# Recognition of PRTRC system protein C by a helical minibinder

The target, PRTRC system protein C from Tetragenococcus: MTKLKYGETTLPVGDNVTEEDGKASLARICPELSNATSEVTYEDGEKVIEFKVQSGTKGAGRIVARYNGEDLTLPEGTTAEDAKKSLSVVYPELANASIPEGELIDGDIIYNFKVQSGTKGIIA

The starting minibinder, 87 residues long: SLEEAEEFLKYVKETMEELAKELDLNDYEILALMIEVDKLYRKLKFIVNLIIKYGVRSDKAYELIEKLIEEIEKKLEIIKAKLKEKQ

Predicted starting complex, target first:
């Protein structure tokens, strides 16, 4: 079994899949992969074809939710709303927090969450 | 429960590997669905790992898990149905 990888996406595919065929098929769904480079590696004896997007696009950047000095790296493609929902699993006070604007820092998107304490417990 | 979510993550991973044996990369509709399942799988895995590391502190975590499981199940069933049509 072969795996196609780009960013955090990993897809199992058949062993007969080539770099060229994998790229062509993925590019139909993700057009930015049309000009990607590819590299073949082996992980635990399995063939992995990794695609890396060229120029102007960075698939390596993290999405980070920041709250009270703690940073949590979030899955690729996470929105600010998804970040709030995920963070509220461990910080319930964030359930009603405002959605921050993302800040781009060294390729990473940082969502800096803050709690507004004036409105909790007023709604009956 | 968390145990059910962990078993479901294993089920998804195993199911995706089985479906890959029947995947034609020229079937872009199925390929797109498998990509979406991978995205949902990673989101669910992230939530489950948060609970393992920090413990659950919100009943909304349970709602998030259930919604993700439902979405993944629906997409897997669509993929299975479309692959059967190709036989």
């Amino acid at each position: 079994m072969t795996k196609l990888k780009y960013g955090e996406t990993t897809l199992p595919v058949g062993d007969n899949v080539t770099e060229e065929d994998g790229k062509a098929s993925l590019a139909r769904i993700c057009p930015e992969l049309s000009n990607a480079t590819s590299e073949v590696t082996y992980e635990d004896g399995e063939k992995v074809i990794e695609f890396k997007v060229q120029s102007g696009t960075k698939g390596a950047g993290r999405i980070v939710a920041r709250y009270n000095g703690e940073d949590l790296t979030l899955p690729e493609g996470t929105t600010a709303e998804d970040a709030k929902k995920s963070l509220s699993v461990v910080y319930p006070e964030l359930a009603n927090a405002s959605i921050p604007e993302g800040e781009l820092i060294d390729g990473d998107i940082i969502y800096n969450f803050k709690v507004q304490s004036g409105t909790k417990g007023i709604i009956a | 429960s968390l145990e059910e979510a962990e078993e479901f993550l294993k089920y998804v991973k195993e199911t995706m590997e089985e479906l890959a044996k029947e995947l034609d990369l020229n079937d872009y509709e199925i390929l797109a669905l498998m990509i979406e399942v991978d995205k949902l799988y990673r989101k669910l895995k992230f939530i489950v790992n948060l609970i393992i590391k920090y413990g659950v502190r919100s009943d909304k975590a349970y709602e998030l898990i259930e919604k993700l499981i439902e979405e993944i199940e629906k997409k897997l069933e669509i993929i299975k149905a479309k692959l059967k049509e190709k036989q």

The site comprised two patches. At the first, binder helix 1, the following loop and the start of helix 2 met target Leu11, Pro12, Val13, Ser25 and Ile29. At the second, the rest of helix 2, the next loop and helix 3 covered target Leu72, Leu74, Pro75 and the stretch from Asp82 to Val90.

All structures and outcomes here came from computed predictions, not from measurements. Each mutant was made from, and compared with, the best design so far, called the incumbent.

## The Val90 surface and the Pro12 edge

Predicted binding was reduced by p.Leu50Phe/p.Arg57Lys/p.Leu64Val. Binder Leu50 had grazed target Leu72, Ser86 and Val90, Arg57 had hydrogen-bonded to the target backbone at Val89 and Val90, and Leu64 had rested on target Lys85. The mutant could not be placed reliably, leaving the cause unresolved.

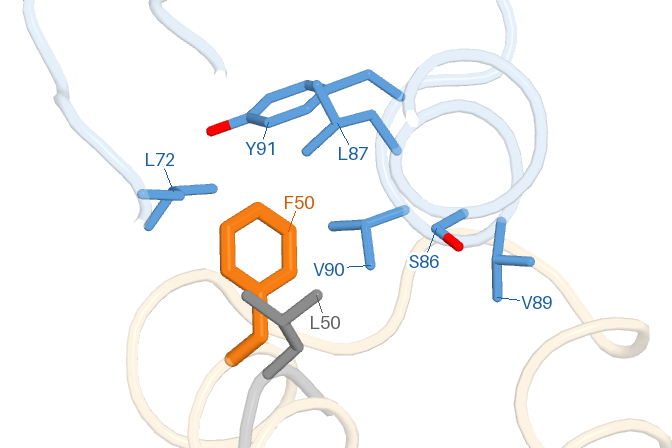
The p.Leu50Phe substitution near target Leu72, Ser86 and Val90, with the old side chain gray, the new one orange and target residues blue. Only one of the repeated predictions is pictured each time, with dashes for its possible hydrogen bonds; a bond that most other predictions lack is treated as absent in the text.

With p.Ala20Gly/p.Ile47Val, predicted binding was essentially unchanged, and the incumbent stayed. Binder position 20 exchanged packing against target Pro12 and Val13 for a backbone hydrogen bond to Gly14. Meanwhile, position 47 lost its light touch on target Ser86 and Val89, and binder Phe46 and Arg57 shed contacts, so gains and losses may have cancelled.

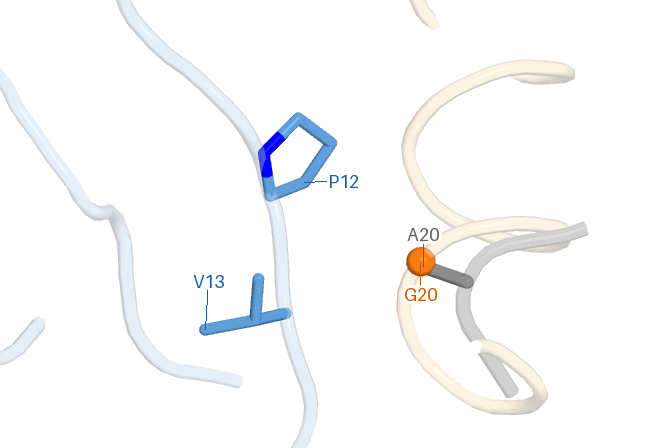
The p.Ala20Gly substitution beside target Pro12 and Val13.

Predicted affinity fell with p.Glu18Lys/p.Leu50Gly/p.Leu64Lys. Binder Glu18 had lacked a steady partner. Glycine removed the side chain near target Leu72, and Lys64 might have repelled target Lys85, but without a dependable model of the complex these explanations remained conjecture.

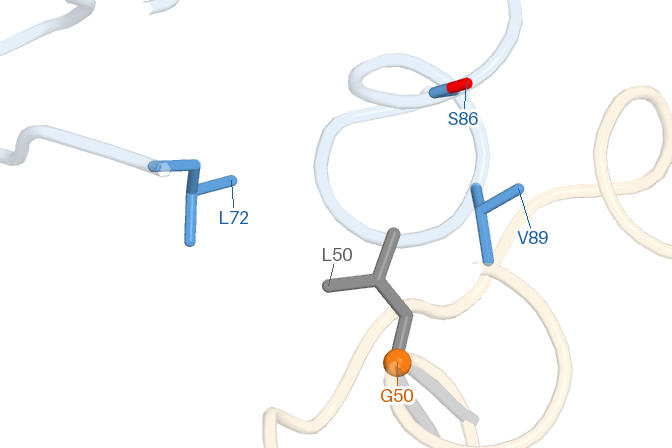
The p.Leu50Gly substitution, laid onto the earlier design's pose, near target Leu72, Ser86 and Val89.

The single substitution p.Arg57Ile left predicted affinity about level and was not kept. Isoleucine gave up the binder loop's hydrogen bonds to target Val89 and Val90 and its packing on Val90 and Pro92. Those contacts apparently contributed little overall.

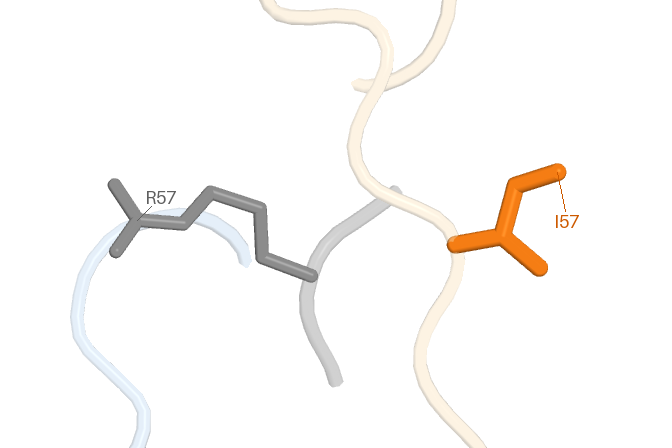
The p.Arg57Ile substitution, with the old binder laid onto the new pose and no target residue close enough to draw.

The p.Ala20Ile mutant was predicted to bind far more weakly. Alanine in binder helix 1 had sat against target Pro12 and Val13, where a bulky, branched side chain probably could not fit. No trustworthy arrangement emerged to confirm this.

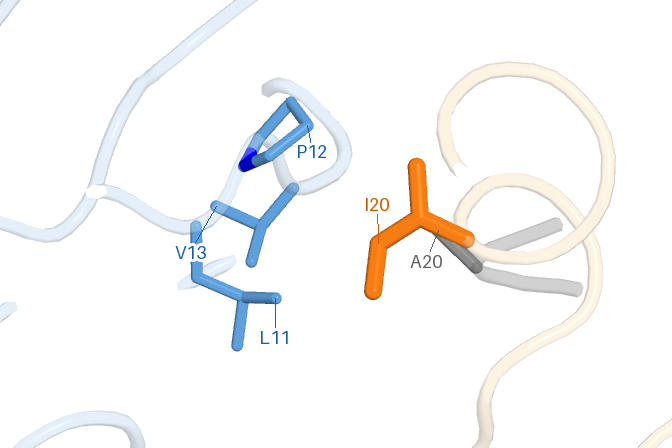
The p.Ala20Ile substitution beside target Leu11, Pro12 and Val13.

In helix 2, p.Leu50Lys reduced predicted binding. Lysine formed a salt bridge with target Glu70 and leaned on Val90, but binder Phe46 and Tyr54 lost their respective contacts with target Pro75 and Leu72. The new ion pair seemingly did not repay the disturbed nonpolar packing.

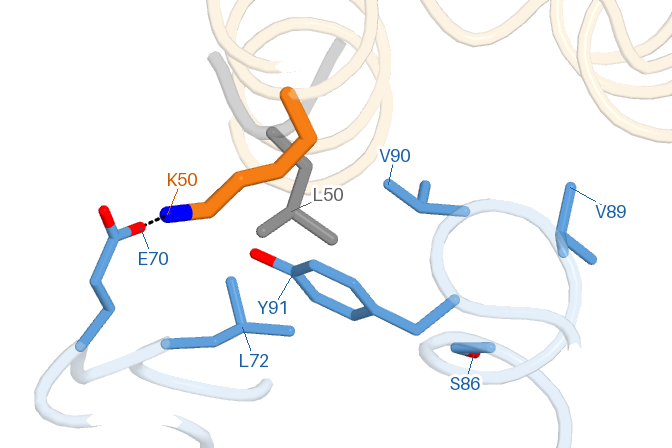
The p.Leu50Lys substitution among target Glu70, Leu72 and Val90.

## The end of helix 1 and its adjoining loop

Predicted affinity fell sharply with p.Leu25Tyr. The binder's loop leucine had nestled against target Val17 and Ser25 while its backbone hydrogen-bonded to Ser25. The aromatic ring may have been too large, although the mutant's placement was too uncertain to tell.

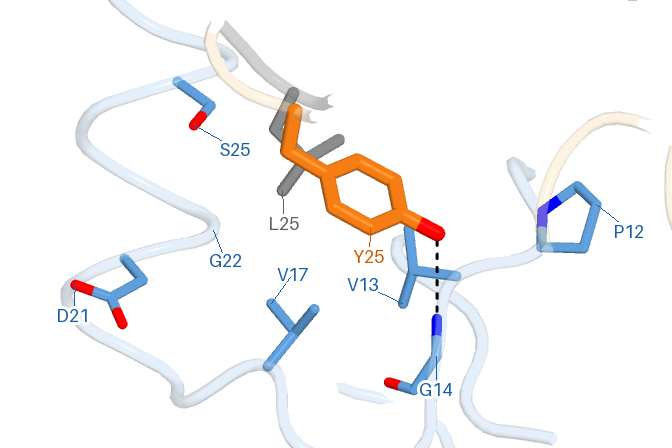
The p.Leu25Tyr substitution near target Val17, Asp21 and Ser25.

On its own, p.Ala20Gly improved predicted binding and gave a new incumbent. Packing on target Pro12 and Val13 again gave way to a backbone hydrogen bond with Gly14. Removing the methyl group probably let the main chains approach, consistent with isoleucine's poor showing. By comparison, p.Ile47Val appeared to have offset this benefit in the earlier double mutant.

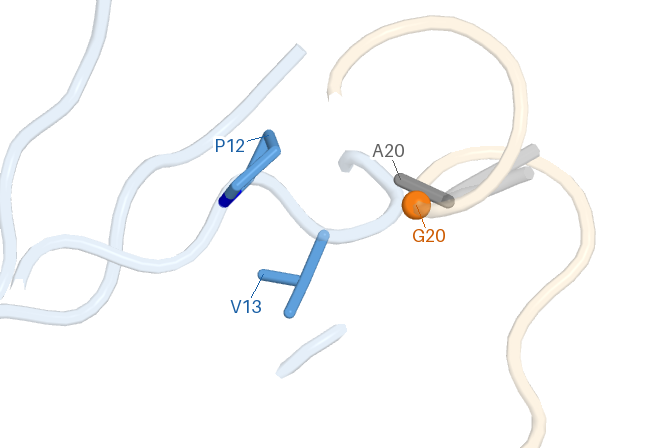
The p.Ala20Gly substitution opposite target Pro12 and Val13.

## Helices 2 and 3 across Asp82 to Val90

The p.Lys43Leu/p.Lys60Tyr mutant was predicted to bind more tightly, and both substitutions were carried forward. Binder Leu43 replaced a salt bridge to target Asp82 with packing, while Tyr60 lay against target Lys85, Ser88 and Val89, where lysine had made no lasting contact. Binder Ile47 and Leu50 also settled onto target Val89 and Leu72, although binder Ile51 and Arg57 lost contacts. Broader packing plausibly explained the gain, but neither substitution was tested alone.

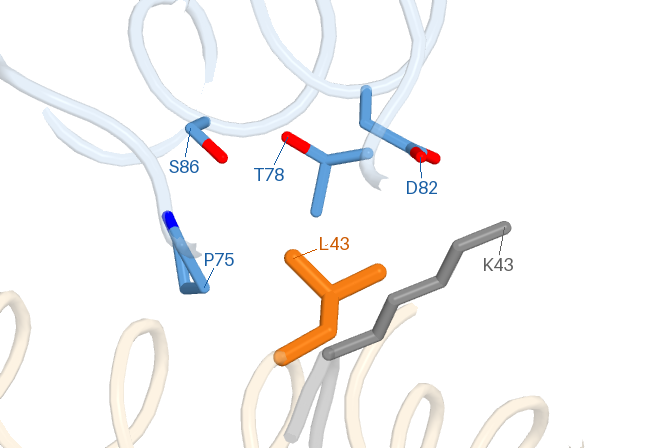
The p.Lys43Leu substitution near target Pro75, Thr78 and Asp82.

Next, p.Leu50Val lowered predicted affinity. Binder Leu50 had by now been resting on target Leu72 and Ser86, whereas valine only brushed Val89 and Val90. Nonpolar character apparently did not suffice without leucine's reach and shape.

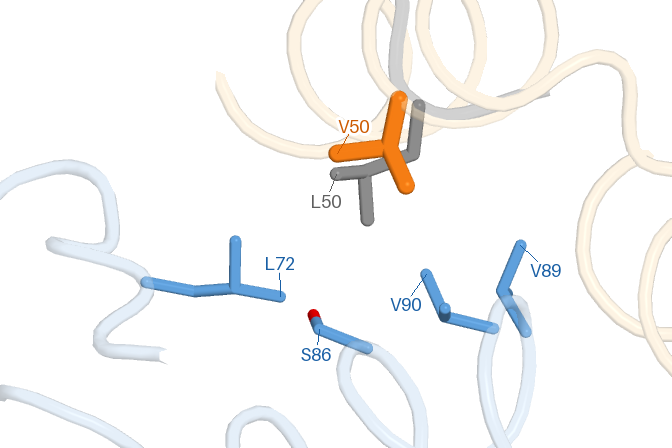
The p.Leu50Val substitution facing target Leu72, Ser86, Val89 and Val90.

Predicted affinity rose with p.Ile51Val/p.Leu64Phe/p.Glu71Arg, which became the incumbent. Binder Arg71 formed a salt bridge with target Asp82, where glutamate had found no partner, restoring a countercharge to that aspartate. Phe64 preserved the packing on target Lys85, and position 51 stayed marginal. Farther away, binder Tyr28 gained a hydrogen bond to target Arg28. The salt bridge was an attractive explanation, but its share could not be separated.

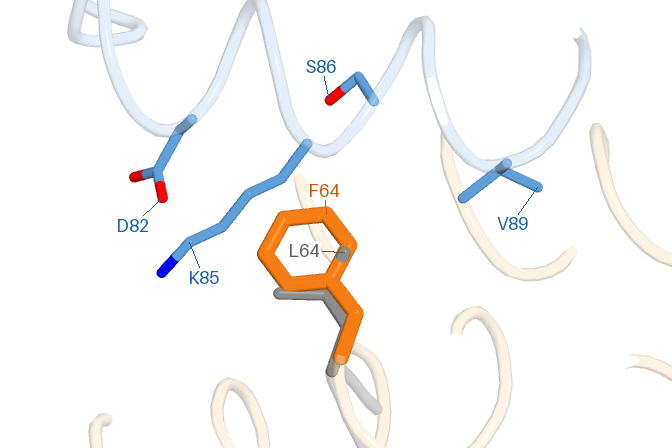
The p.Leu64Phe substitution beside target Asp82, Lys85, Ser86 and Val89.

The pair p.Asn26Lys/p.Ile47Val made no appreciable difference to predicted binding and was not retained. Either residue at binder position 26 merely skimmed target Ser25. Val47 loosened the contact with target Ser86 and Val89, while binder Phe64 picked up Ser86, perhaps compensating for the shorter side chain in this background.

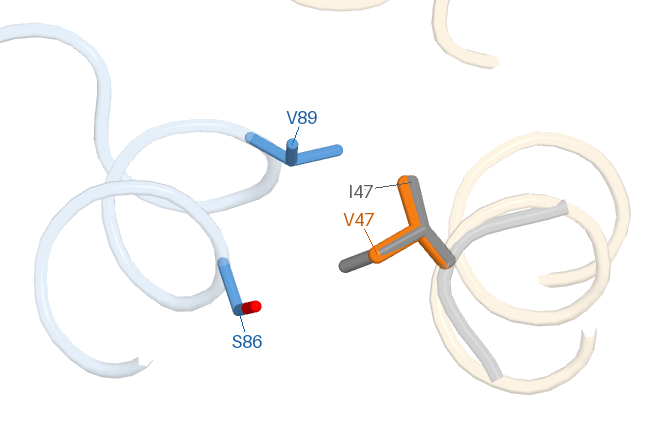
The p.Ile47Val substitution next to target Ser86 and Val89.

## The Thr9 to Pro12 strand and the Ser25 helix

The combination p.Glu17Arg/p.Gly20Asn/p.Leu43Ile was expected to reduce affinity greatly. Binder Arg17 gained a salt bridge to target Glu46 but approached the like charge of Lys3. Asn20 hydrogen-bonded to the backbone of target Pro12 in place of the Gly14 link, and Ile43 kept target Pro75 but lost Asp82. The result fitted a shortage of room at position 20 without proving it.

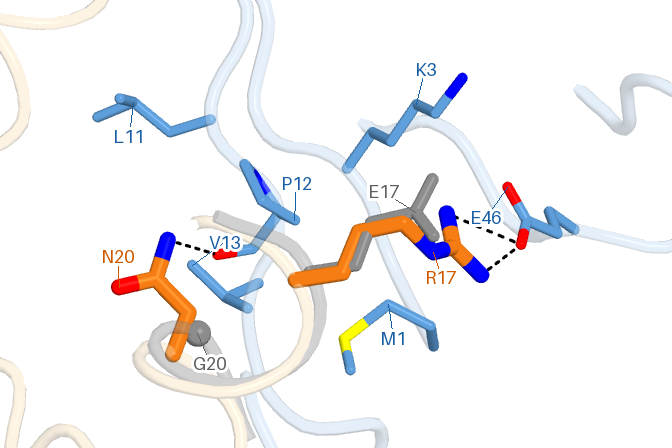
The p.Glu17Arg/p.Gly20Asn substitutions near target Met1, Lys3, Pro12 and Glu46.

For p.Asp38Asn/p.Leu50Gly, predicted binding was strongly reduced. Binder position 38 traded packing on target Thr9 for a hydrogen bond to the Thr10 backbone. Gly50 lost target Leu72 and scarcely reached Val90, and binder Phe46 left target Leu74 and Pro75 for Val90. Erosion of this nonpolar cluster was a likely cause, though Asn38 may have contributed.

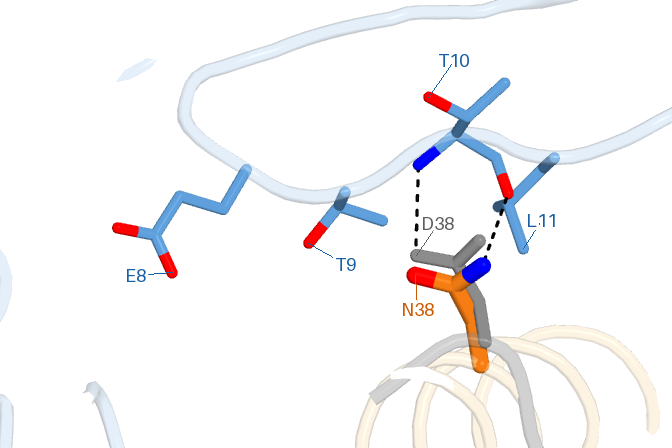
The p.Asp38Asn substitution alongside target Glu8, Thr9, Thr10 and Leu11.

A large fall in predicted affinity followed p.Met16Gln/p.Leu25Tyr/p.Leu31Phe. Binder Gln16 met target Pro12 more fully, but Tyr25 exchanged target Val17 for Asp21, and Phe31 lost target Leu26. The hydrogen bond from binder Tyr28 to target Arg28 also vanished. Tyr25 was a natural suspect, having been damaging alone.

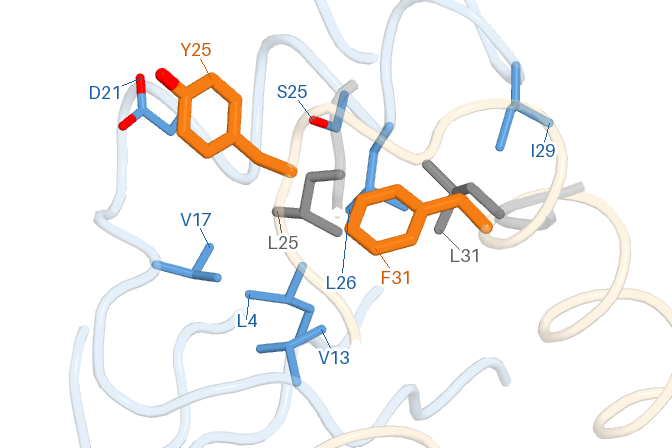
The p.Leu25Tyr/p.Leu31Phe substitutions among target Val17, Asp21, Ser25, Leu26 and Ile29.

## The interface margins and the Leu72 surface

Predicted binding was about the same for p.Glu17Lys/p.Tyr54Lys, so the incumbent remained. Lys17 weakened the contact with target Met1 and Pro12, and Lys54 lost target Val90. Either these contacts mattered little, or new ones from binder Lys21 to target Met1 and binder Phe64 to target Ser86 compensated.

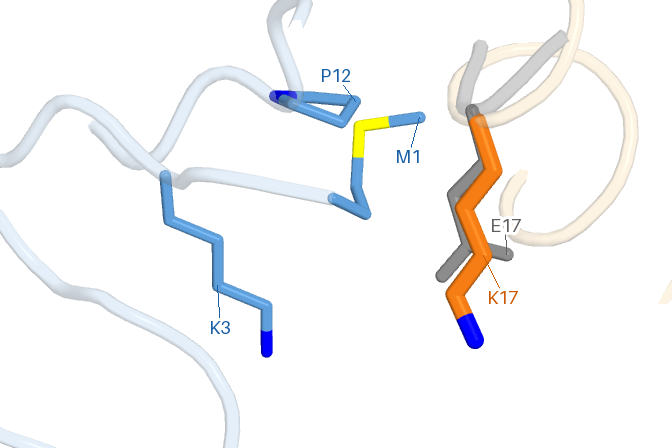
The p.Glu17Lys substitution near target Met1, Lys3 and Pro12.

The p.Lys39Phe/p.Leu50Met/p.Tyr60Leu mutant was predicted to bind more weakly. Binder Phe39 gained packing along target Glu76 to Thr78, and Met50 kept target Leu72 while swapping Val90 for Val89. Leu60 gave up the tyrosine's contacts with target Lys85 and Ser88. That loss, or the altered fit at position 50, may have outweighed the added packing.

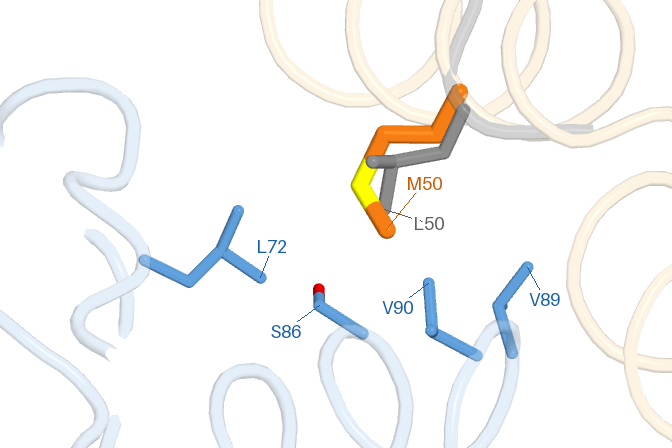
The p.Leu50Met substitution facing target Leu72, Ser86, Val89 and Val90.

## The whole interface

The best design carried p.Ala20Gly/p.Lys43Leu/p.Ile51Val/p.Lys60Tyr/p.Leu64Phe/p.Glu71Arg. Its interface was confidently modelled, and its predicted binding was greatly improved over the start.

Its sequence: SLEEAEEFLKYVKETMEELGKELDLNDYEILALMIEVDKLYRLLKFIVNLVIKYGVRSDYAYEFIEKLIERIEKKLEIIKAKLKEKQ

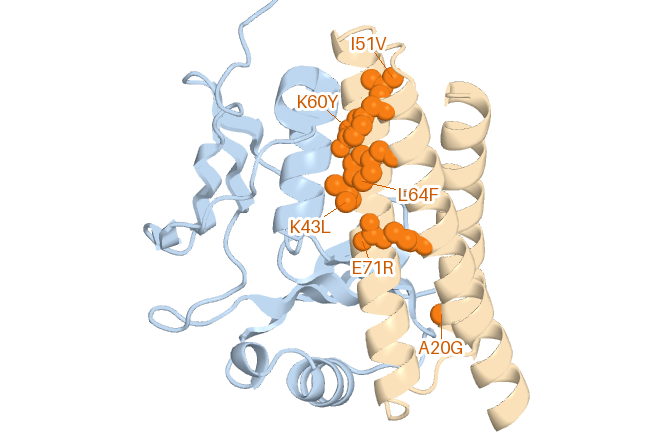
The final complex, with the target pale blue, the binder pale orange and side chains that differ from the start as orange spheres.

At the first patch, the predictions favored a close approach: glycine at binder position 20 to meet the backbone of target Gly14, and leucine at 25 against target Val17. Binder Leu31 and Ile35 covered target Ile29, while binder Tyr28 and Arg42 made polar links to target Arg28 and Glu8, although none of these was varied alone.

At the second patch, they favored leucine at binder position 50 against target Leu72 and Val90, flanked by nonpolar Leu43, Phe46 and Ile47. The preferred combinations also placed aromatic rings at binder positions 60 and 64 over target Lys85, and arginine at 71 opposite target Asp82. Binder positions 17, 54 and 57 appeared more tolerant.

The predictions argued against bulk at position 20, tyrosine at 25 and replacement of Leu50, where lysine and valine were unfavorable alone and phenylalanine, glycine and methionine appeared only in unfavorable combinations. An added salt bridge or hydrogen bond did not by itself ensure tighter predicted binding.